Reading a minibinder interface, mutation by mutation

The target is a bacterial HTH crp-type domain-containing protein, possibly just one domain of it: MKEERNIITMDGQGNIFLPSDIGATAMTEWEICELFGVIAPTVRAGIKALCKSGVLSVYDIKRIIRISDRYSAEVYNLETITALAFRIESFGAAKVRRALLERIIHGRKENSLIFLSLNVGSQAVISS

The starting design is a 68-residue minibinder: MDVDDETVRELAEFIGQLVASGQWYLDDDPETRGMTDEDLARDVLEKAADDPSLRILVSHAREVVAAQ

Structure prediction before any mutation:
């Protein structure tokens, strides 16, 4: 049975599609390569460096899922894809970073009409 | 849509690399036992029309092989 998952894509115009349930994002290495416009060694080197630095947890970056009726693949989670987007220098990575930040900005507006630097809600972890 | 031999060969080459590296797996059942990389490529091409994940795989495989 195919496991439900979402992927981030870019059209020929450079427009990024972020799925509505972004938390269910799970992408294979080649899907990440297509999204960022880079080759597989670049993706693998980025992941290795992020794990070594402690930005990513080696225990929590990928898993095997069924992507079709008879095929399974290694997929990477949203945290890994996001970290890669901020590490990799490519046209696609830049577009993804922008789209992610815009989603954060619009999501905050929906959850709060006024963001008055409330101590909890103004944590630097989301400032970029 | 016609599936030509070049497209099958390109995809089979890429699929073989993914299997060898452990990134992509075929379920072990009687229907899939004995399938060659070319058999897998034909199956993927047939299913790609209705499966975005397989469509991206096909597109990427062609780009990788063409860059050689």
């Amino acid at each position: 049975m195919k496991e439900e998952r979402n992927i981030i894509t870019m059209d020929g115009q450079g427009n990024i599609f972020l799925p509505s349930d972004i938390g269910a994002t799970a992408m294979t290495e080649w899907e990440i390569c297509e999204l960022f416009g880079v080759i597989a060694p670049t993706v693998r080197a980025g992941i290795k460096a992020l794990c070594k630095s402690g930005v990513l947890s080696v225990y929590d970056i990928k898993r095997i899922i069924r992507i079709s009726d008879r095929y399974s693949a290694e997929v990477y989670n949203l945290e890994t894809i996001t970290a890669l987007a901020f590490r990799i220098e490519s046209f696609g990575a830049a577009k993804v970073r922008r789209a992610l930040l815009e989603r954060i900005i619009h999501g905050r507006k929906e959850n709060s009409l006024i963001f008055l630097s409330l101590n909890v809600g103004s944590q630097a972890v989301i400032s970029s | 849509m016609d599936v030509d031999d070049e497209t099958v060969r390109e995809l089979a080459e890429f699929i073989g690399q993914l299997v060898a590296s452990g990134q992509w797996y075929l379920d072990d059942d009687p229907e899939t036992r004995g399938m060659t990389d070319e058999d897998l490529a034909r199956d993927v091409l047939e299913k790609a029309a209705d499966d975005p994940s397989l469509r991206i795989l096909v597109s990427h495989a062609r780009e990788v092989v063409a860059a050689q």

The site combines a target strand (Y71 to E74), nearby arginines R66 and R70, and a helix carrying W30 among the acidic E29, E31 and E34. Binder residues 23 to 27 run along that strand, making backbone hydrogen bonds. The binder's third helix faces target R70 and Y71, and its fourth lies against the acidic helix. All structures and outcomes here are computed, and none is a laboratory measurement. Each trial is compared with the baseline, the best design so far.

Trial 1 is D43S/I56M. Binder D43 forms a salt bridge with target R70 and a hydrogen bond to Y71, while binder I56 rests against target E31 and E34. The pair is predicted to be strongly deleterious. The variant cannot be placed reliably, so its contacts are unknown, but serine lacks the charge that suits target R70.

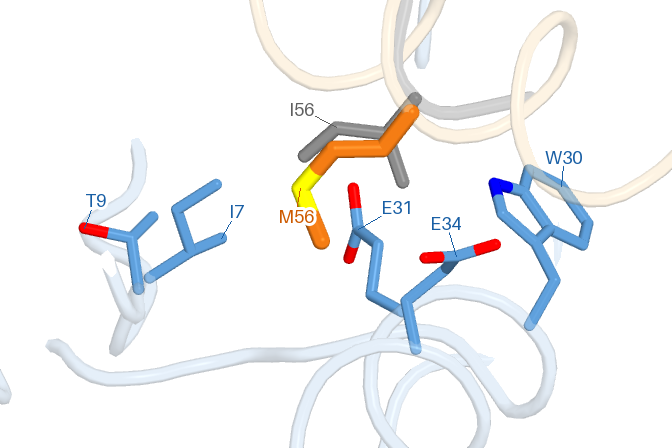
Binder I56M near target W30, E31 and E34, with the old side chain gray, the new one orange and target residues blue. Throughout, dashed lines are the polar contacts of just the one model drawn; only those that persist from model to model count as bonds in the text.

Trial 2 makes Q23P/W24L/Y25R. Binder Q23 hydrogen-bonds to target E29 and the E74 backbone, binder W24 touches target W30 and Y71, and binder Y25 lies against target I64 and S72. The variant scores far below the baseline. No dependable pose emerges. Proline has no backbone NH and may disrupt strand pairing, though its effect is not isolated.

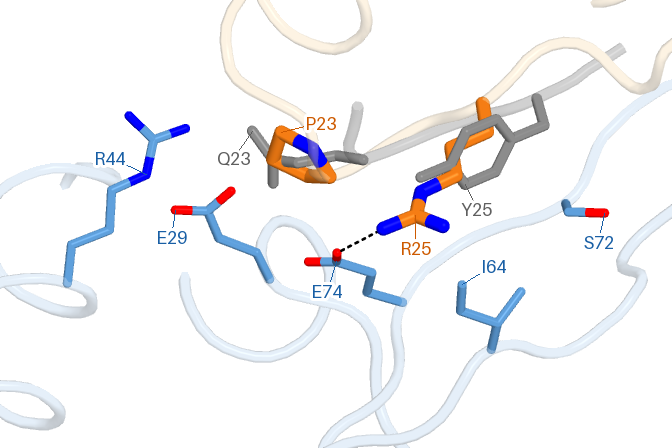
Binder Y25R and Q23P with target E29, I64, S72 and E74.

In trial 3, Q23H/D27E changes both ends of the paired segment. Binder Q23 meets target E29 and E74, while binder D27 pairs with target R66 and bonds to the R70 backbone. This is computed to be highly unfavorable. The placement is uncertain, leaving no contacts to explain why two fairly conservative mutations cost so much.

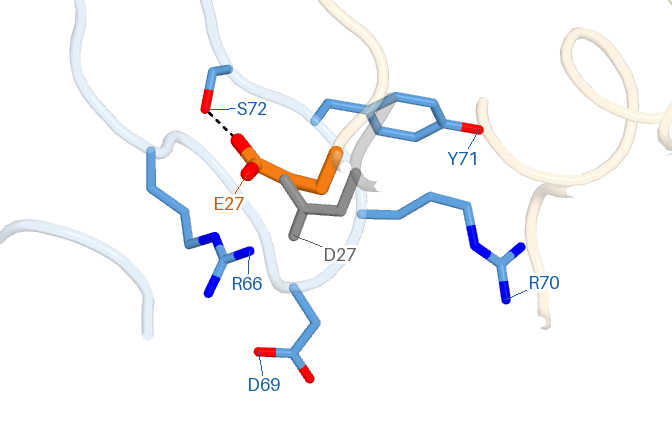
Binder D27E beside target R66, D69 and R70.

Trial 4 tries L26K/L54V/S59F. Binder L26 sits against target R70 and Y71, whereas binder L54 and S59 only graze target S68 and E34, respectively. The combination scores far below the baseline, without a reliable pose. One plausible cause is that lysine puts a positive charge beside target R70, where leucine offers nonpolar packing.

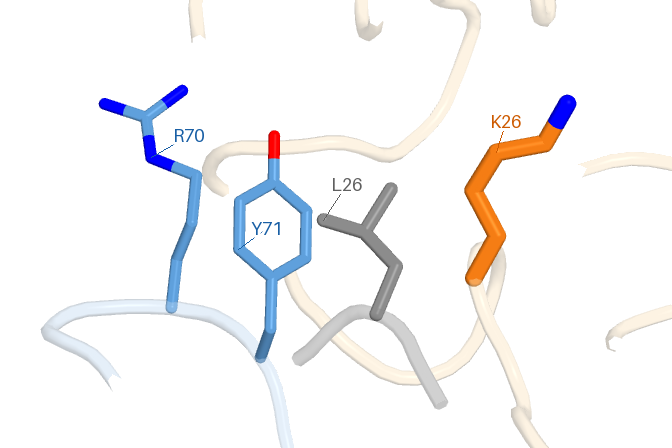
Binder L26K, overlaid on the baseline pose, with target R70 and Y71.

Trial 5 is K47E/S59R. Binder K47 lies near the similarly charged target R70, and binder S59 scarcely reaches target E34. The pair is predicted to be beneficial and becomes the baseline. Binder R59 now forms a salt bridge with target E34, while binder E47 brushes target S68 and Y71. Added attraction, relieved repulsion or both could account for the gain.

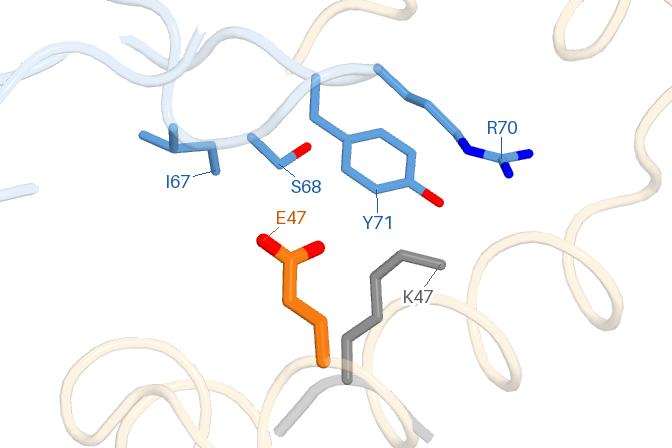
Binder K47E near target S68, R70 and Y71.

Trial 6 introduces L40D/D43W. Both binder residues touch target Y71, and D43 also has its salt bridge to target R70. The result is computed to be unfavorable. Binder D40 takes over the polar bonds to target R70 and Y71, binder W43 meets target S68, and binder Q23 loses its bonds to target E29 and E74. Moving the acid and adding bulk may shift the binder enough to fray the strand pairing.

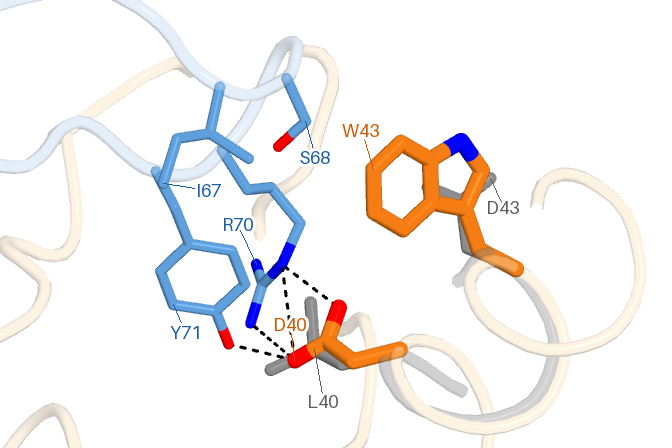
Binder D43W and L40D with target S68, R70 and Y71, the old binder overlaid on the new pose.

Trial 7 tests L26F/E47H. Binder L26 contacts target Y71, and binder E47 lightly touches target S68 and Y71. These mutations are predicted to be severely deleterious, and no trustworthy complex results. Phenylalanine may crowd the strand, or losing the negative charge may matter on a face near target R70.

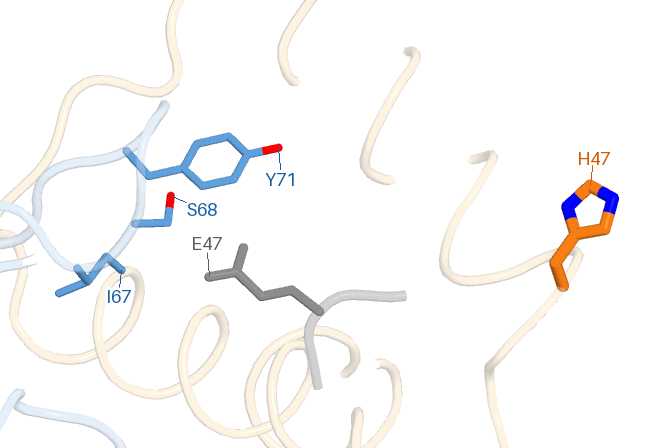
Binder E47H, overlaid on the baseline pose, with target I67, S68 and Y71.

Trial 8 makes F14L/Q23V. Binder F14 leans on target W30, and binder Q23 bonds to target E29 and E74. The variant scores far below the baseline. Binder L14 has no consistent target contact, and V23 keeps the backbone bond to target E74 but not the side-chain bond to E29. Binder H60 also loses target E34, so the smaller side chains may loosen the fit along the target helix.

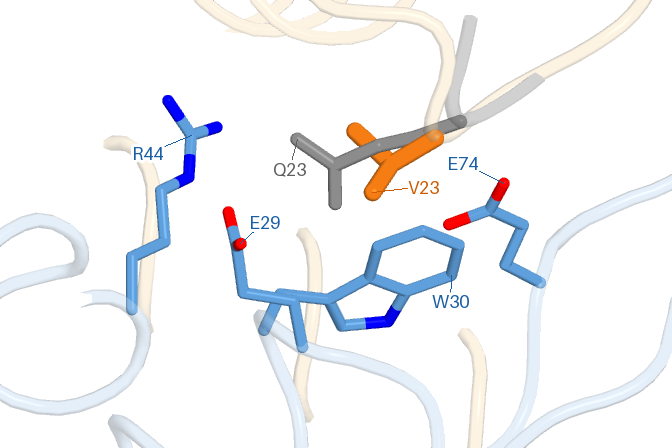
Binder Q23V among target E29, W30, R44 and E74.

In trial 9, the mutations are T32Y/L57F. Binder T32 touches target R70, and binder L57 rests on target W30. The change is computed to be strongly unfavorable. With no reliable pose, crowding by either new aromatic ring is only a guess.

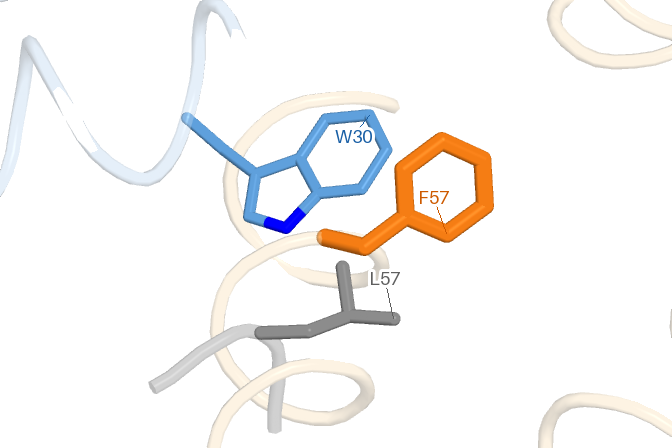
Binder L57F next to target W30.

Trial 10 is Y25S/D43Y. Binder Y25 covers target I64 and S72, while binder D43 engages target R70 and Y71. This pair scores far below the baseline and has no settled placement. Serine probably leaves target I64 less covered, and tyrosine cannot replace the aspartate's charge.

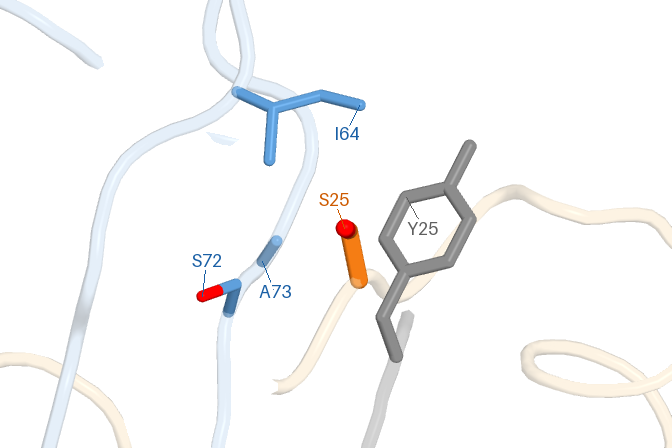
Binder Y25S, overlaid on the baseline pose, with target I64, S72 and A73.

Trial 11 combines W24L/Y25R/E63R. Binder W24 touches target W30, I67 and Y71, binder Y25 lies on target I64 and S72, and binder E63 sits near the like-charged target E34. The set is computed to be favorable and is carried forward. Binder L24 still reaches target W30 and Y71. Binder R25 keeps the tyrosine's contacts and adds a salt bridge to target E74, while binder R63 pairs with target E34. Better charge matching is the likely reason. The shared W24L/Y25R also casts suspicion on the proline in trial 2, although the backgrounds differ.

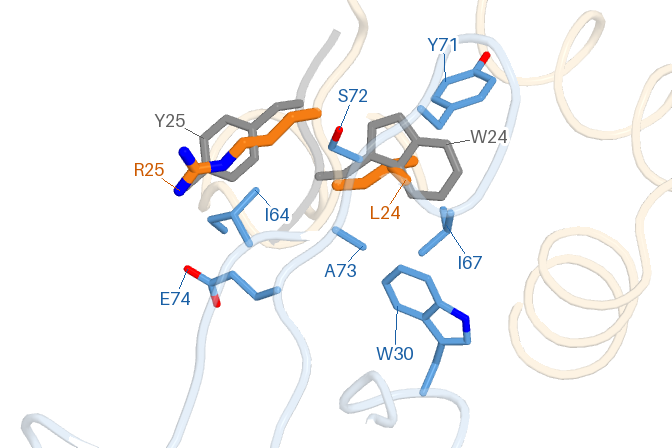
Binder Y25R and W24L with target W30, I64, Y71 and E74.

Trial 12 tries Q23P/V44P. Binder Q23 makes a backbone bond to target E74, and binder V44 contacts target Y71. The effect is predicted to be strongly deleterious, and the variant cannot be positioned with confidence. Proline could disturb strand pairing at binder position 23, break the helix at 44, or both.

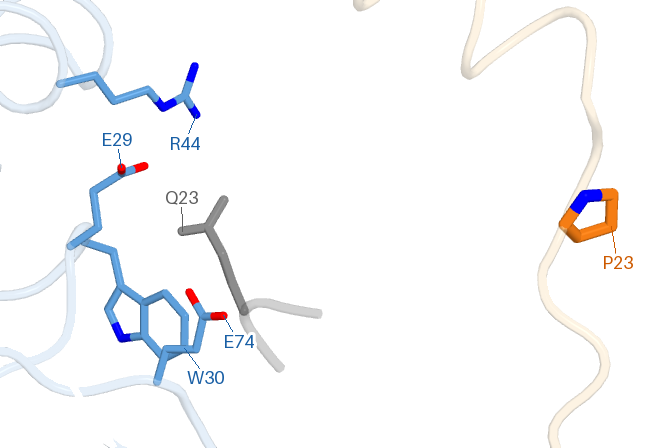
Binder Q23P, overlaid on the baseline pose, with target E29 and E74.

Trial 13 introduces V19E/I56V. Binder V19 has no persistent target contact, and binder I56 lies against target E31. The variant scores above the baseline and replaces it. Binder E19 reaches target Y71, and binder V56 touches target E31 and E34. Binder F14 and I15 now meet target W30 and Y71, respectively, and binder Q23 regains its bond to target E29, though some packing elsewhere is lost. The first helix seems to settle closer, through either mutation or both.

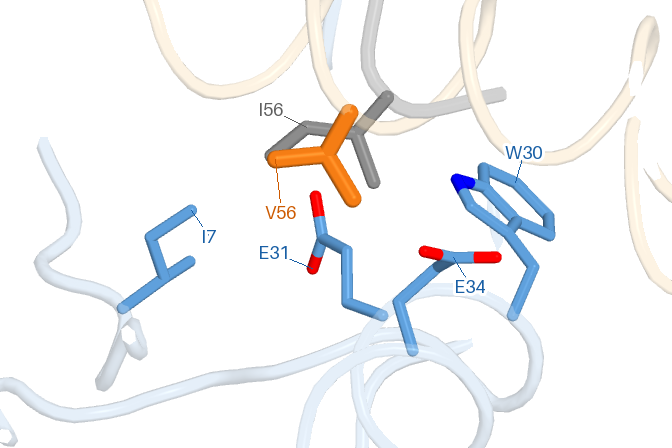
Binder I56V near target W30, E31 and E34.

Trial 14 is E19L/Q23R. Binder E19 rests on target Y71, and binder Q23 bonds to target E29 and E74. The pair is computed to be unfavorable. Binder R23 gains a salt bridge to target E29 but approaches the positive target R44, while binder L19, F14 and I15 lose their packing on the target. Repulsion and lost packing may outweigh the new charge pair.

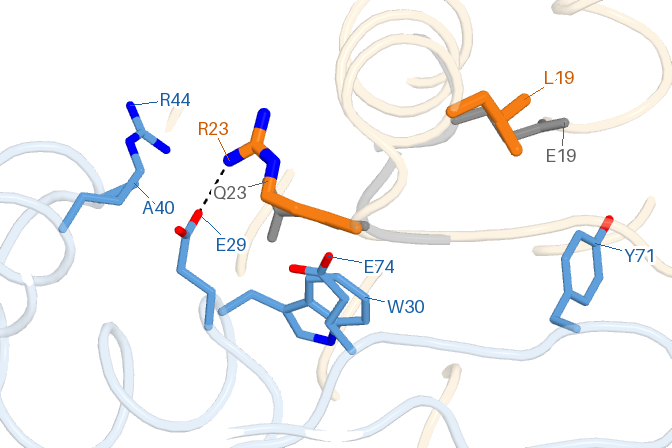
Binder Q23R and E19L with target E29, R44 and Y71.

Trial 15 tests L54W/L57W. Binder L54 touches target S68, and binder L57 touches target W30. The design scores far below the baseline. Both tryptophans keep those partners and add target I67, but binder I15 and E19 leave target Y71, and binder Q23 loses its bond to target E29. The large rings may prop the first helix away from the site.

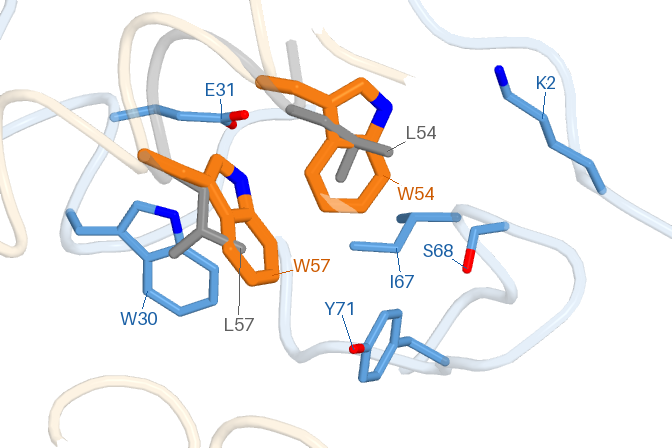
Binder L54W and L57W with target W30, I67 and S68.

Trial 16 makes L18M/D27S. Binder L18 contacts target W30, while binder D27 pairs with target R66 and bonds to the R70 backbone. The change is predicted to be neutral, so the baseline stays. Binder M18 still touches target W30. Binder S27 loses the salt bridge but keeps the backbone pairing and adds a hydrogen bond to the target R70 backbone, which may compensate.

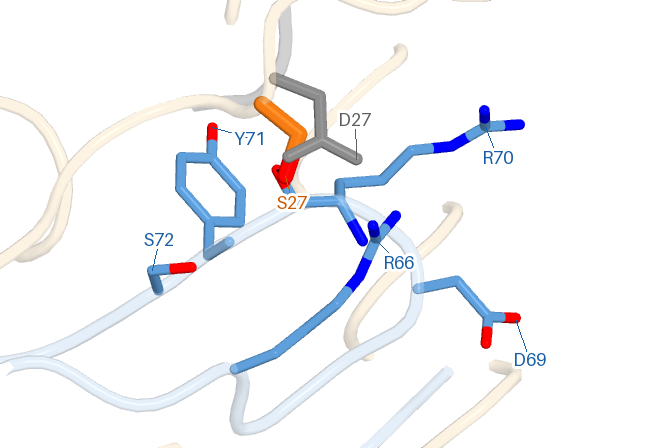
Binder D27S beside target R66, R70 and Y71.

The best design carries V19E/W24L/Y25R/K47E/I56V/S59R/E63R, from trials 5, 11 and 13. It scores far above the start, and its interface is predicted with confidence: MDVDDETVRELAEFIGQLEASGQLRLDDDPETRGMTDEDLARDVLEEAADDPSLRVLVRHARRVVAAQ

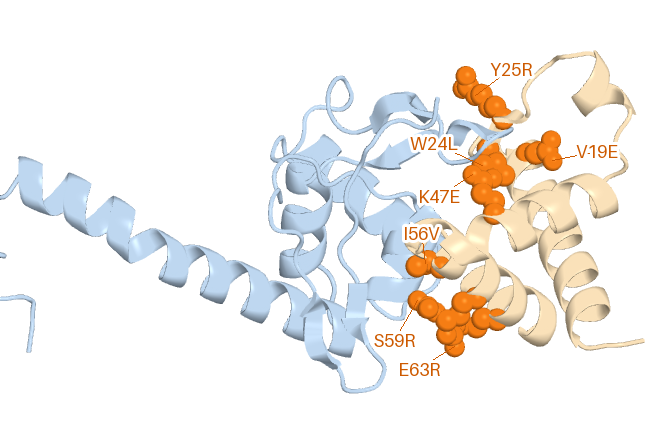
The final complex, with the target pale blue, the binder pale orange and side chains that differ from the start as orange spheres.

The predictions favor a binder whose backbone at positions 23, 25 and 27 pairs with target E74, S72 and R70. Glutamine suits binder position 23, perhaps because it reaches target E29 without repelling R44. Packing centers on the target's aromatic residues: binder F14, L18, L57 and H60 surround target W30, while binder I15, E19, L24, L26 and V44 surround target Y71.

They also favor matched charges. Binder arginines at 59 and 63 face target E34, and one at 25 can cover target I64 near E74, although its salt bridge is absent from the final model. Binder acids at 31 and 43 meet target R70, and those at 47 and 51 meet target K2. The acid at binder position 27 appears more negotiable, since serine is tolerated.

On the binder, the predictions argue against proline at 23 or 44, replacing D43 or L26, and larger rings at 54 and 57, while compact valine serves well at 56. Because every trial changes several residues together, these preferences are inferences from combinations.